The target is a DUF1801 domain-containing protein from Bacteroidota, possibly a single domain of the full protein. The site is a patch of strands and loops rich in tyrosine, with lysines around it and a helix along one edge. The binder is a 116-residue nanobody, numbered sequentially along the chain rather than by an antibody scheme.

Target sequence: MASSKPQTIDDYMAAFPQSTQQAMQVVRDTIHSALPGLEETISYAIPAFKSKGKCLVYFAGYKTHVGMYPVPTAHPALSKAYEGYKTSGKGAVQFPLNKKMPVALIKKTVKLMYVEQLQKLKG

Starting nanobody: EVKLVESGGGLVQPGGSLRLSCAASGSVSNIFAMGWYRQTPGKQRDLVADIIFEGHADYGDSVKGRFTISRDNTKNTVYLQMNSLKPEDTAVYYCYGKDIGQRIYWGQGTQVTVSS

Backbone model:
């Protein structure tokens, strides 16, 4: 296969254990709840959400966490909330599978990312 | 600001291999994705491969199975292992970076020539 790239988010998630699929489904649903009208796609062979032709946010499943990117964890509105999570400093955040997905934080995060993306398009 | 420096290009025979490197310096903490595009005269830059911090990668259709991208996050360096090279792979290869804010950075390019 040209990339082993899944065609849909459903196809991507199906390759994971059930508990990981459930966590990823929470993340997926939370993003849609926060920003209705985003288009689902696959980019970098992982789930992505597009707005106005540009990918806004990605997530991926791992053995012990769900990763989300590119999260601006240094932003003043987010930095304190993300102190309890593993972060890369390069926009990656790890949501451990042994904890509930932080729905409110994910909503706040992706809404902020969306607002910032709109400001760059205007400029 | 981010500076990208490519190395490893050159002349190689068909069927040969090369390894390209690209080191990022400057404000590298914001670099989310790194990779390679290539360009032949008169054409657009085409994706060769790119990779995000967590190791997820995309490849151009013409290089899948022959090229492998990897990333050393401690050195802020991306590598492109190019195997089974063909004359069609001859191009200028540009290192590419994209930060969290979606700003794109380009290296100066390195020539790869596949010829007998």
């Amino acid at each position: 296969m040209a990339s082993s790239k899944p065609q849909t988010i459903d196809d991507y998630m199906a390759a994971f254990p059930q508990s990981t699929q459930q966590a990823m489904q929470v993340v997926r649903d939370t993003i849609h709840s926060a920003l209705p009208g985003l288009e689902e796609t696959i980019s970098y062979a992982i789930p992505a959400f597009k707005s106005k032709g540009k990918c806004l946010v990605y997530f991926a499943g791992y053995k012990t966490h769900v990763g989300m990117y590119p999260v601006p964890t240094a932003h003043p509105a987010l930095s304190k909330a993300y102190e309890g999570y593993k972060t890369s400093g390069k926009g990656a955040v790890q949501f451990p599978l042994n904890k509930k997905m932080p729905v409110a934080l994910i909503k706040k995060t992706v809404k902020l990312m969306y607002v910032e993306q709109l400001q760059k398009l205007k400029g | 600001e981010v500076k990208l420096v490519e190395s490893g290009g050159g002349l190689v025979q068909p069927g040969g291999s090369l390894r390209l490197s690209c080191a990022a310096s400057g404000s590298v903490s914001n670099i989310f994705a790194m990779g390679w595009y290539r360009q032949t005269p008169g054409k657009q830059r085409d994706l060769v491969a790119d990779i995000i911090f967590e190791g997820h990668a995309d490849y151009g259709d013409s290089v899948k199975g022959r090229f492998t991208i990897s990333r050393d996050n401690t050195k802020n360096t991306v590598y492109l292992q190019m195997n089974s090279l063909k004359p069609e792979d001859t191009a200028v290869y540009y290192c590419y970076g994209k930060d969290i804010g979606q700003r794109i950075y380009w290296g100066q390019g390195t020539q790869v020539t596949v010829s007998s």

All structures and changes in binding here are computed predictions, and none has been confirmed by measurement.

At the start, the nanobody's CDR2 makes much of the contact: D50, I52 and D58 gather around target Y44, while E54 and H56 reach target Y69 and Y62, respectively. F32 in CDR1 rests against target Y58, Y69 and P70, and CDR3 touches the target through I100 and G101. Mutations always refer to the nanobody.

Trial 1 combines V28D in CDR1 with F53Y in CDR2, and predicted affinity rises. F53 lay against target S88 and K90, whereas Y53 settles against Y69, P70, G91 and A92. Binder E54 gains hydrogen bonds to target Y69 and Q94, and binder Q102 gains one to target Q117. Meanwhile, position 28 and framework N76 lose their hydrogen bonds to target K90. The reseated aromatic ring is a plausible source of the gain, though the mutations are not tested separately. Both enter the working design.

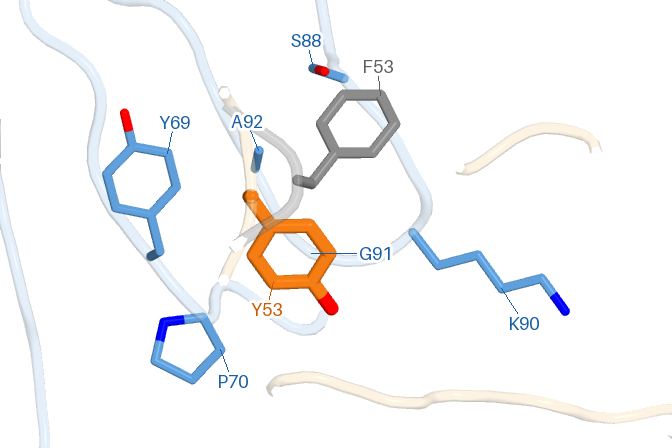
F53Y beside target Y69, P70, S88, K90, G91 and A92, with the old side chain gray, the new one orange and target residues blue. Throughout, dashed lines are the polar contacts of just the one model drawn; the text follows the consensus of the predictions, so the two can differ.

In trial 2, S27Y in CDR1 and A57G in CDR2 together make computed binding go down. S27 only grazed target K90 and A57 only grazed Y44, and neither replacement holds a lasting contact. Binder F32 and A33 now touch target Y44, but D50 and D58 lose their hydrogen bonds to it. A flexible glycine may loosen that stretch of CDR2, although the new tyrosine could also contribute. The pair is dropped.

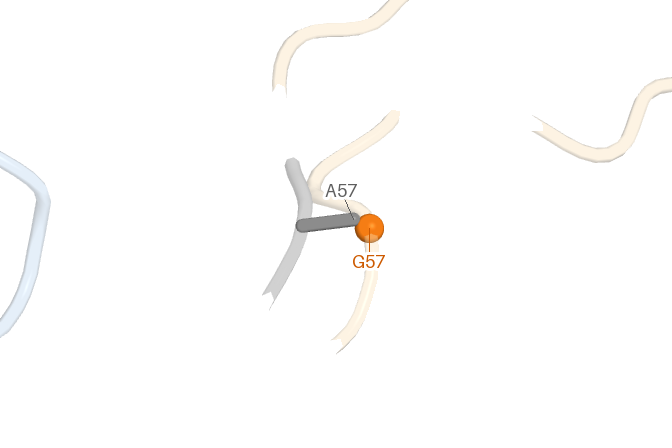
A57G, with the old binder laid onto the new pose and no target residue near enough to be drawn.

Trial 3 brings in F32Y, D50F, E54D and G101N, spanning all three CDRs, and predicted affinity falls sharply. The variant cannot be placed reliably, so only the old contacts offer clues. F32 lay against target Y58 and P70, D50 hydrogen-bonded to Y44, E54 bonded to Y62, H65, Y69 and Q94, and G101 brushed K120. Phenylalanine cannot supply D50's hydrogen bond, and aspartate has less reach than glutamate, but no single cause can be assigned. None is kept.

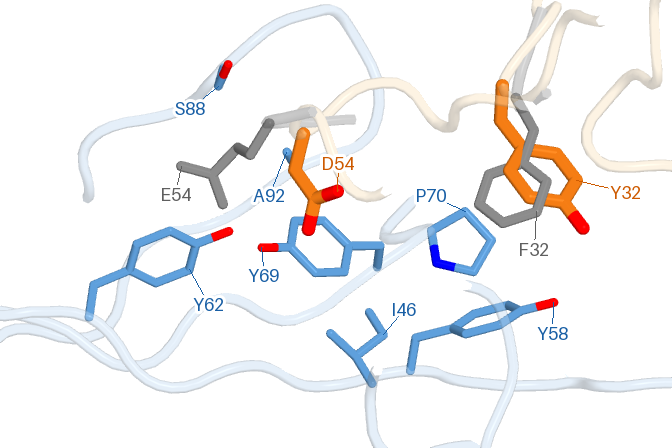
E54D and F32Y, laid onto the earlier design's pose, near target Y58, Y62, Y69 and P70.

With E54L and A57E in CDR2 plus I100T and G101S in CDR3, trial 4 is expected to give a much weaker binder. No dependable bound structure emerges. Leucine puts a hydrocarbon among E54's polar partners, and threonine shrinks the nonpolar surface that I100 offered target P70. Either could be costly, as could the changes at the lightly engaged positions 57 and 101. The working design stays as it is.

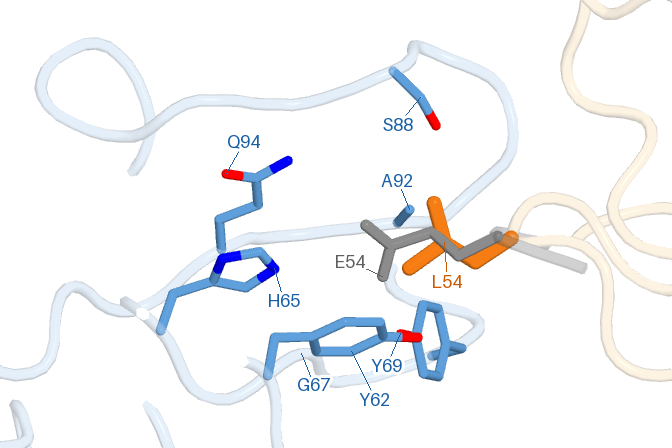
E54L among target Y62, H65, Y69, S88 and Q94.

Trial 5 makes two CDR2 mutations, H56Y and D58E, which are predicted to destabilize the complex. E58 preserves the aspartate's contact with target Y44, including the hydrogen bond to its backbone. Y56 keeps the bond to target Y62 and adds contact with Y44 and A60, but loses the histidine's bond to Y69. Binder Y53 also slips away from target Y69, G91 and A92. This suggests that the larger ring at 56 displaces its neighbors, and the pair is set aside.

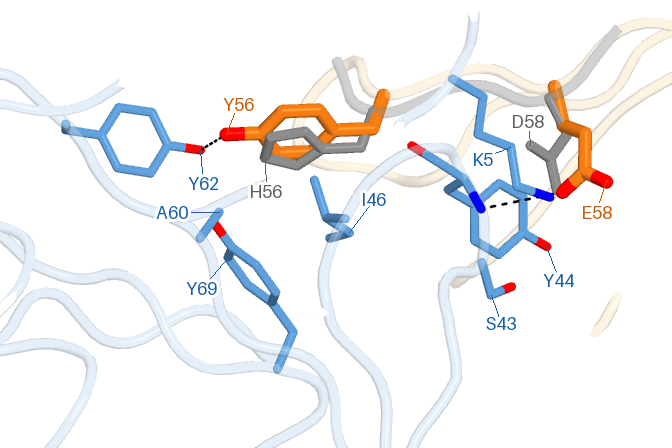
H56Y and D58E near target Y44, I46, A60, Y62 and Y69.

Trial 6 tests D58V alone, and predicted affinity is about the same. Valine still leans on target Y44 but cannot hydrogen-bond to its backbone. Elsewhere, binder Q102 trades its bond to target Q117 for contact with K54. The backbone bond at 58 therefore looks dispensable when a compact side chain stays against Y44. The working design keeps D58.

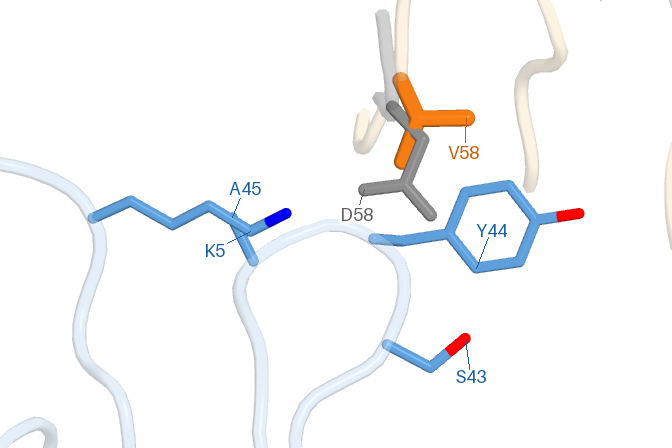
D58V beside target K5, S43, Y44 and A45.

For trial 7 the mutations are D28N in CDR1, I51Y and D58S in CDR2, and Q102P in CDR3. Computed binding goes down steeply, and the variant's placement is uncertain. Proline cannot make Q102's hydrogen bonds to target Q117 and the C55 backbone, and it constrains the loop. I51 had little contact with target Y44, so a bulky tyrosine there might instead disturb the nanobody itself, while serine at 58 offers Y44 less surface. These remain guesses, and the set is discarded.

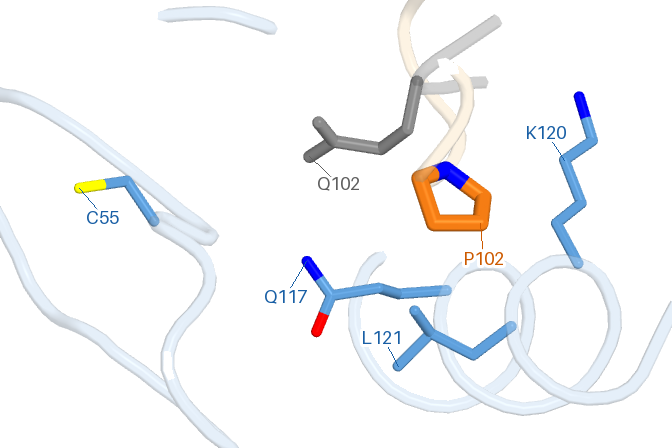
Q102P next to target C55, Q117, K120 and L121.

Trial 8 puts D50E, Y53T and D58S in CDR2 and I100K in CDR3, and predicted affinity is far lower. There is no trustworthy model of the complex. Threonine removes the ring that covered target Y69, P70, G91 and A92, and lysine brings a positive charge to a nonpolar contact with P70, not far from target K90. Both are plausible liabilities, but the changes at 50 and 58, beside Y44, cannot be judged separately. Nothing carries forward.

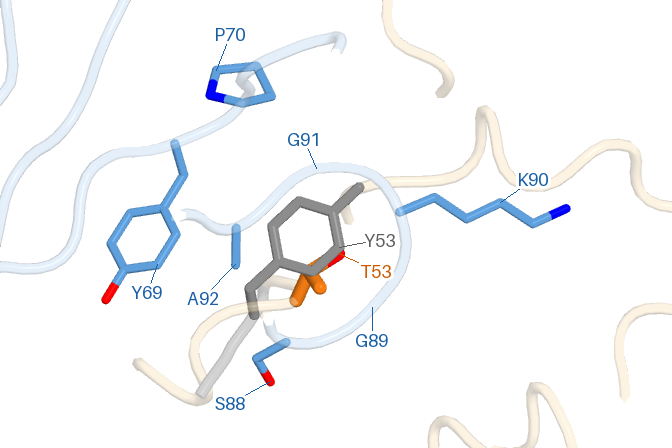
Y53T, laid onto the earlier design's pose, near target Y69, P70, G91 and A92.

In trial 9, N30W in CDR1 joins E54M, H56V and A57Y in CDR2, and the set is predicted to destabilize the complex severely. No binding orientation can be assigned with confidence. Methionine and valine strip out the polar side chains that E54 and H56 presented to target Y62 and Y69. Large rings also arrive at 30, which touched target K90, and at 57. Lost hydrogen bonds and crowding could both contribute, and the working design is unchanged.

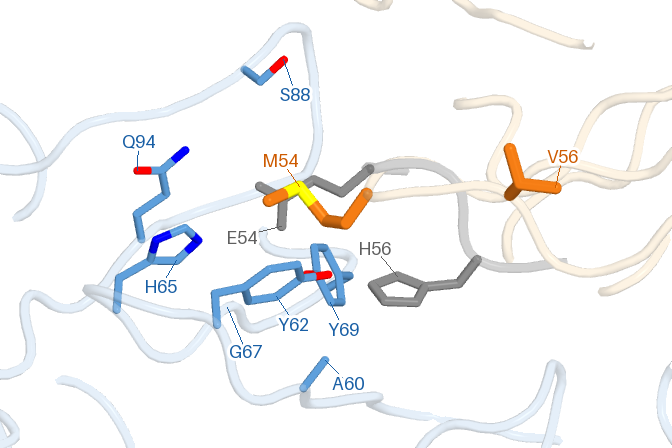
E54M and H56V near target A60, Y62, H65, Y69 and Q94.

Trial 10 is the single CDR1 mutation D28E, and computed binding holds roughly level. The aspartate only skimmed target K90, and the longer glutamate finds no regular partner. An acid near a lysine does not necessarily form a salt bridge. D28 stays.

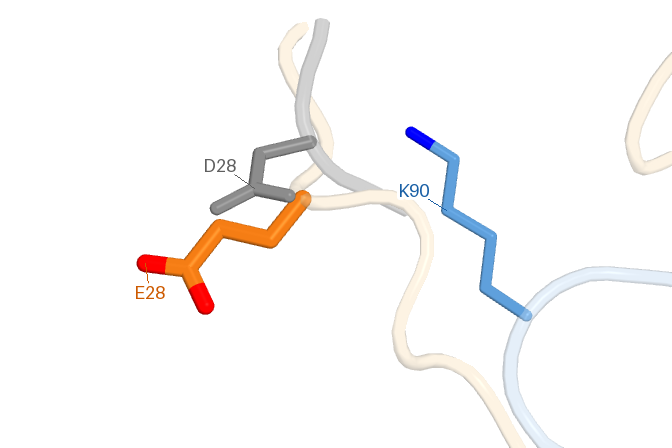
D28E near target K90.

One position along, trial 11 makes S29A, with little change in predicted affinity. Serine and alanine both make only glancing contact with target K90, so the hydroxyl appears to add little. The mutation is not adopted.

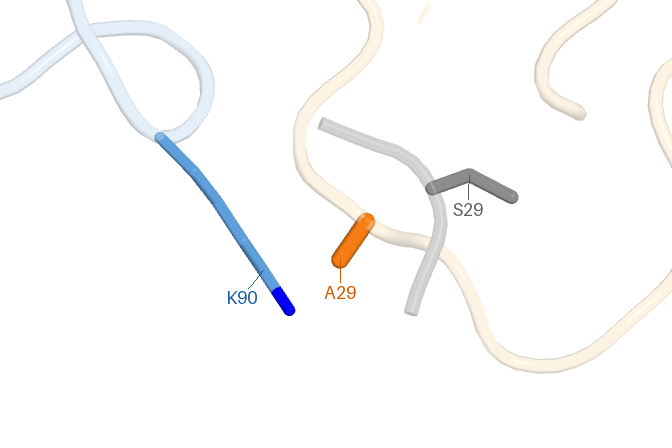
S29A near target K90.

Trial 12 pairs E54S with D58Q in CDR2, and the variant is expected to bind about as well as the working design. S54 touches target Y69 but loses the glutamate's hydrogen bonds, and Q58 stays against Y44 without the backbone bond. Binder H56 loses its bond to target Y62, while Y53 shifts toward S88 and K90 and framework N76 regains its bond to K90. Those new contacts may compensate. E54's network thus seems less essential than it looks, which cautions against blaming the earlier losses on it alone. Neither mutation is kept.

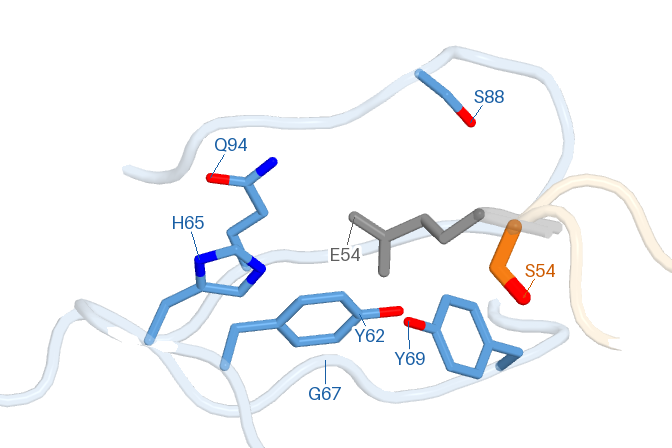
E54S among target Y62, H65, Y69, S88 and Q94.

Trial 13 combines D50F and I52R, both in CDR2, and predicted affinity falls a long way. The modelling yields no reliable arrangement. D50 hydrogen-bonded to target Y44, and I52 nestled against Y44 and Y58. The mutations replace an acceptor with a bulky ring and a compact hydrophobe with a long cation, and either could spoil the fit around Y44. D50F also featured in trial 3, which makes it suspect without isolating it. Both are dropped.

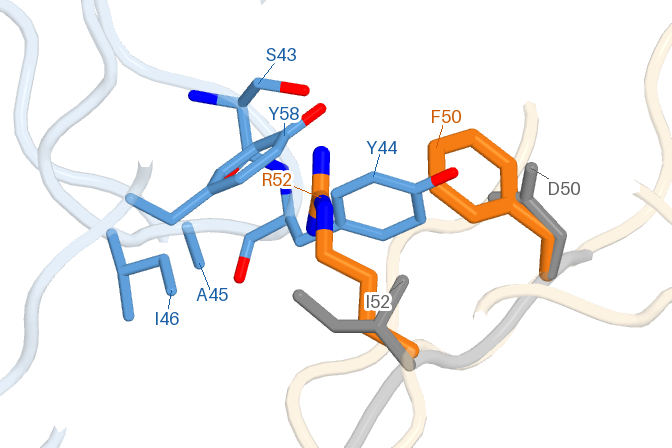
I52R and D50F, laid onto the earlier design's pose, near target Y44, I46 and Y58.

With S29E in CDR1 and I100F in CDR3, trial 14 gives lower predicted affinity. E29 lies against target K90 without forming a salt bridge, and F100 extends the isoleucine's contact from P70 to K90 and G91. Binder Q102 loses its bond to target Q117, but that happened in trial 6 without a net cost. The contacts do not explain this decline, and the pair is left out.

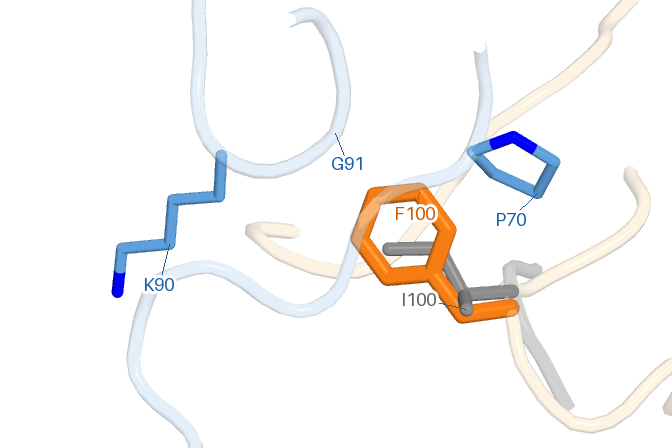
I100F beside target P70, K90 and G91.

Trial 15 introduces A57W and D58F in CDR2, and computed binding goes down. Neither ring stays in touch with the target, so position 58 loses its hold on Y44 entirely, and the bond from binder Q102 to target Q117 also disappears. Since valine and glutamine maintained contact with Y44, this much bulk probably fits poorly here. Neither is retained.

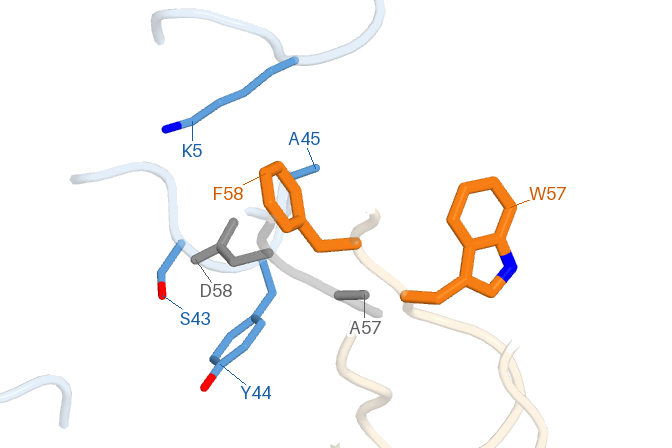
D58F and A57W near target K5, S43, Y44 and A45.

Trial 16 takes D28N on its own, and predicted affinity hardly moves. Asparagine loses even the faint contact with target K90, suggesting that the charge at 28 matters little. It also seems an unlikely cause of the loss in trial 7. D28 remains.

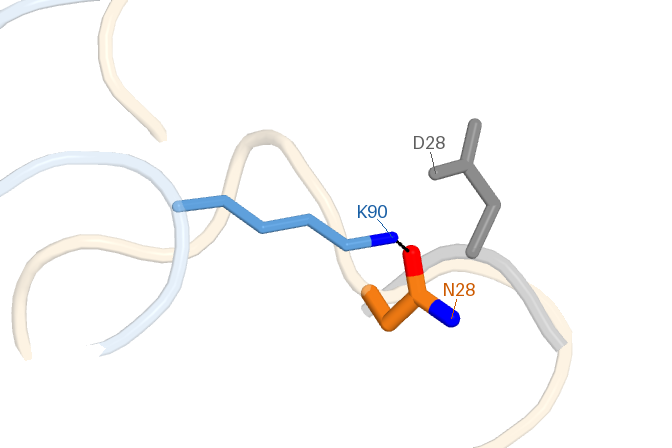
D28N near target K90.

In trial 17, the CDR3 mutation Q102H is predicted to stabilize the complex. The glutamine hydrogen-bonded to target Q117 and the C55 backbone. Histidine gives up the C55 bond, keeps the one to Q117, and adds contact with target K54 and L121. Its flat ring likely suits the leucine and the lysine's hydrocarbon stem while still offering a polar edge. This mutation is tested alone, so the gain is its own, and H102 joins the working design.

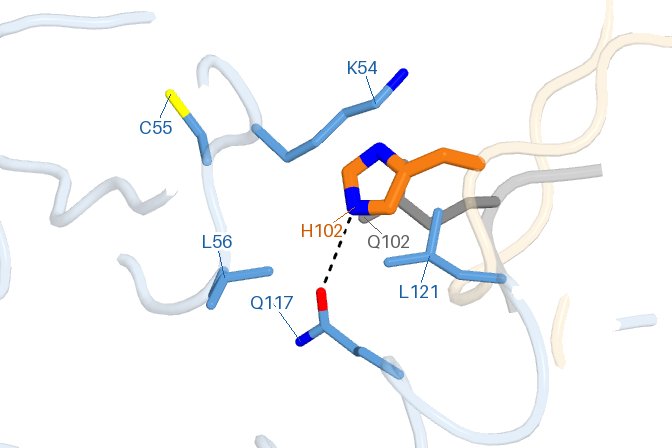
Q102H among target K54, C55, L56, Q117 and L121.

Trial 18 combines D28V and S29D in CDR1 with D50E and D58V in CDR2, and predicted affinity is higher. Where serine only brushed target K90, D29 lies against it and forms a salt bridge. E50 preserves the hydrogen bond to target Y44, V58 rests against Y44 without a backbone bond, and the restored V28 has no persistent contact. Binder E54 gains contact with target S88, while I52 leaves Y58 and H102 loses its bond to Q117. The salt bridge is the most obvious explanation, especially as D58V alone was neutral, but it is not isolated. All four mutations are kept.

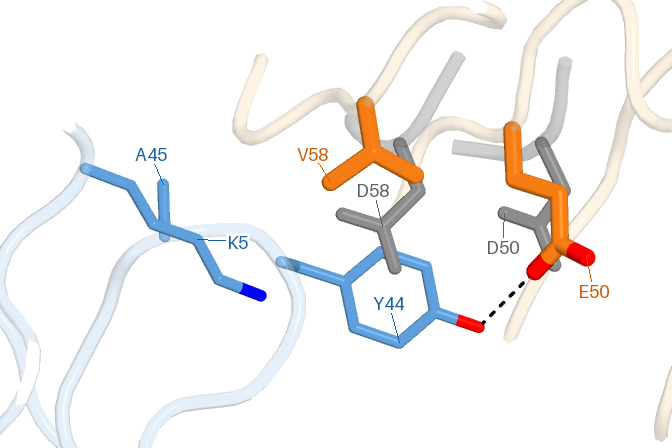
D58V and D50E beside target K5, Y44 and A45.

That variant is the best overall, differing from the start by S29D, D50E, F53Y, D58V and Q102H. It is expected to be a much stronger binder than the starting nanobody, although its modelled interface is only moderately certain.

Final nanobody: EVKLVESGGGLVQPGGSLRLSCAASGSVDNIFAMGWYRQTPGKQRDLVAEIIYEGHAVYGDSVKGRFTISRDNTKNTVYLQMNSLKPEDTAVYYCYGKDIGHRIYWGQGTQVTVSS

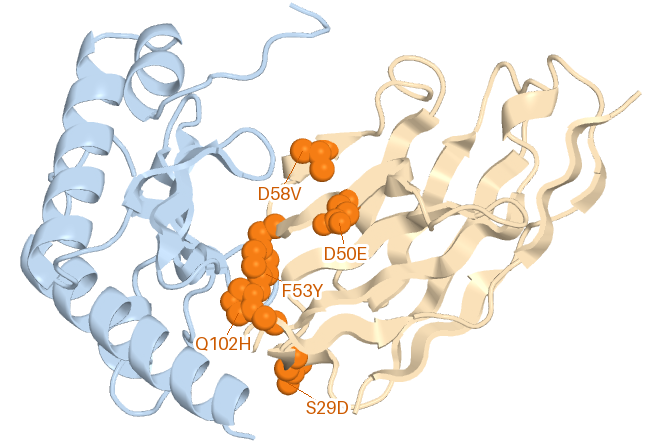
The whole final complex, with the target pale blue, the binder pale orange and side chains that differ from the start as orange spheres.

For this target, the predictions favor an interface built around CDR2. Target Y44 suits an acidic hydrogen-bond acceptor at binder position 50, a compact hydrophobe at 52 and a modestly sized side chain at 58, which need not be polar. The surface around target Y69 and P70 suits tyrosine at 53, supported by F32 and I100. E54 and H56 supply polar partners for target Y62 and Y69, though serine at 54 is tolerated alongside D58Q. At the edges, the predictions favor histidine at 102 against target K54 and L121, and aspartate at 29 opposite K90, while position 28 appears permissive.

They disfavor variants with large aromatics at 50, 56, 57 or 58, glycine at 57, arginine at 52, purely nonpolar replacements at 54, proline at 102, or the loss of Y53 or I100. Those warnings all come from combined mutations, so each is less certain than the preference for H102.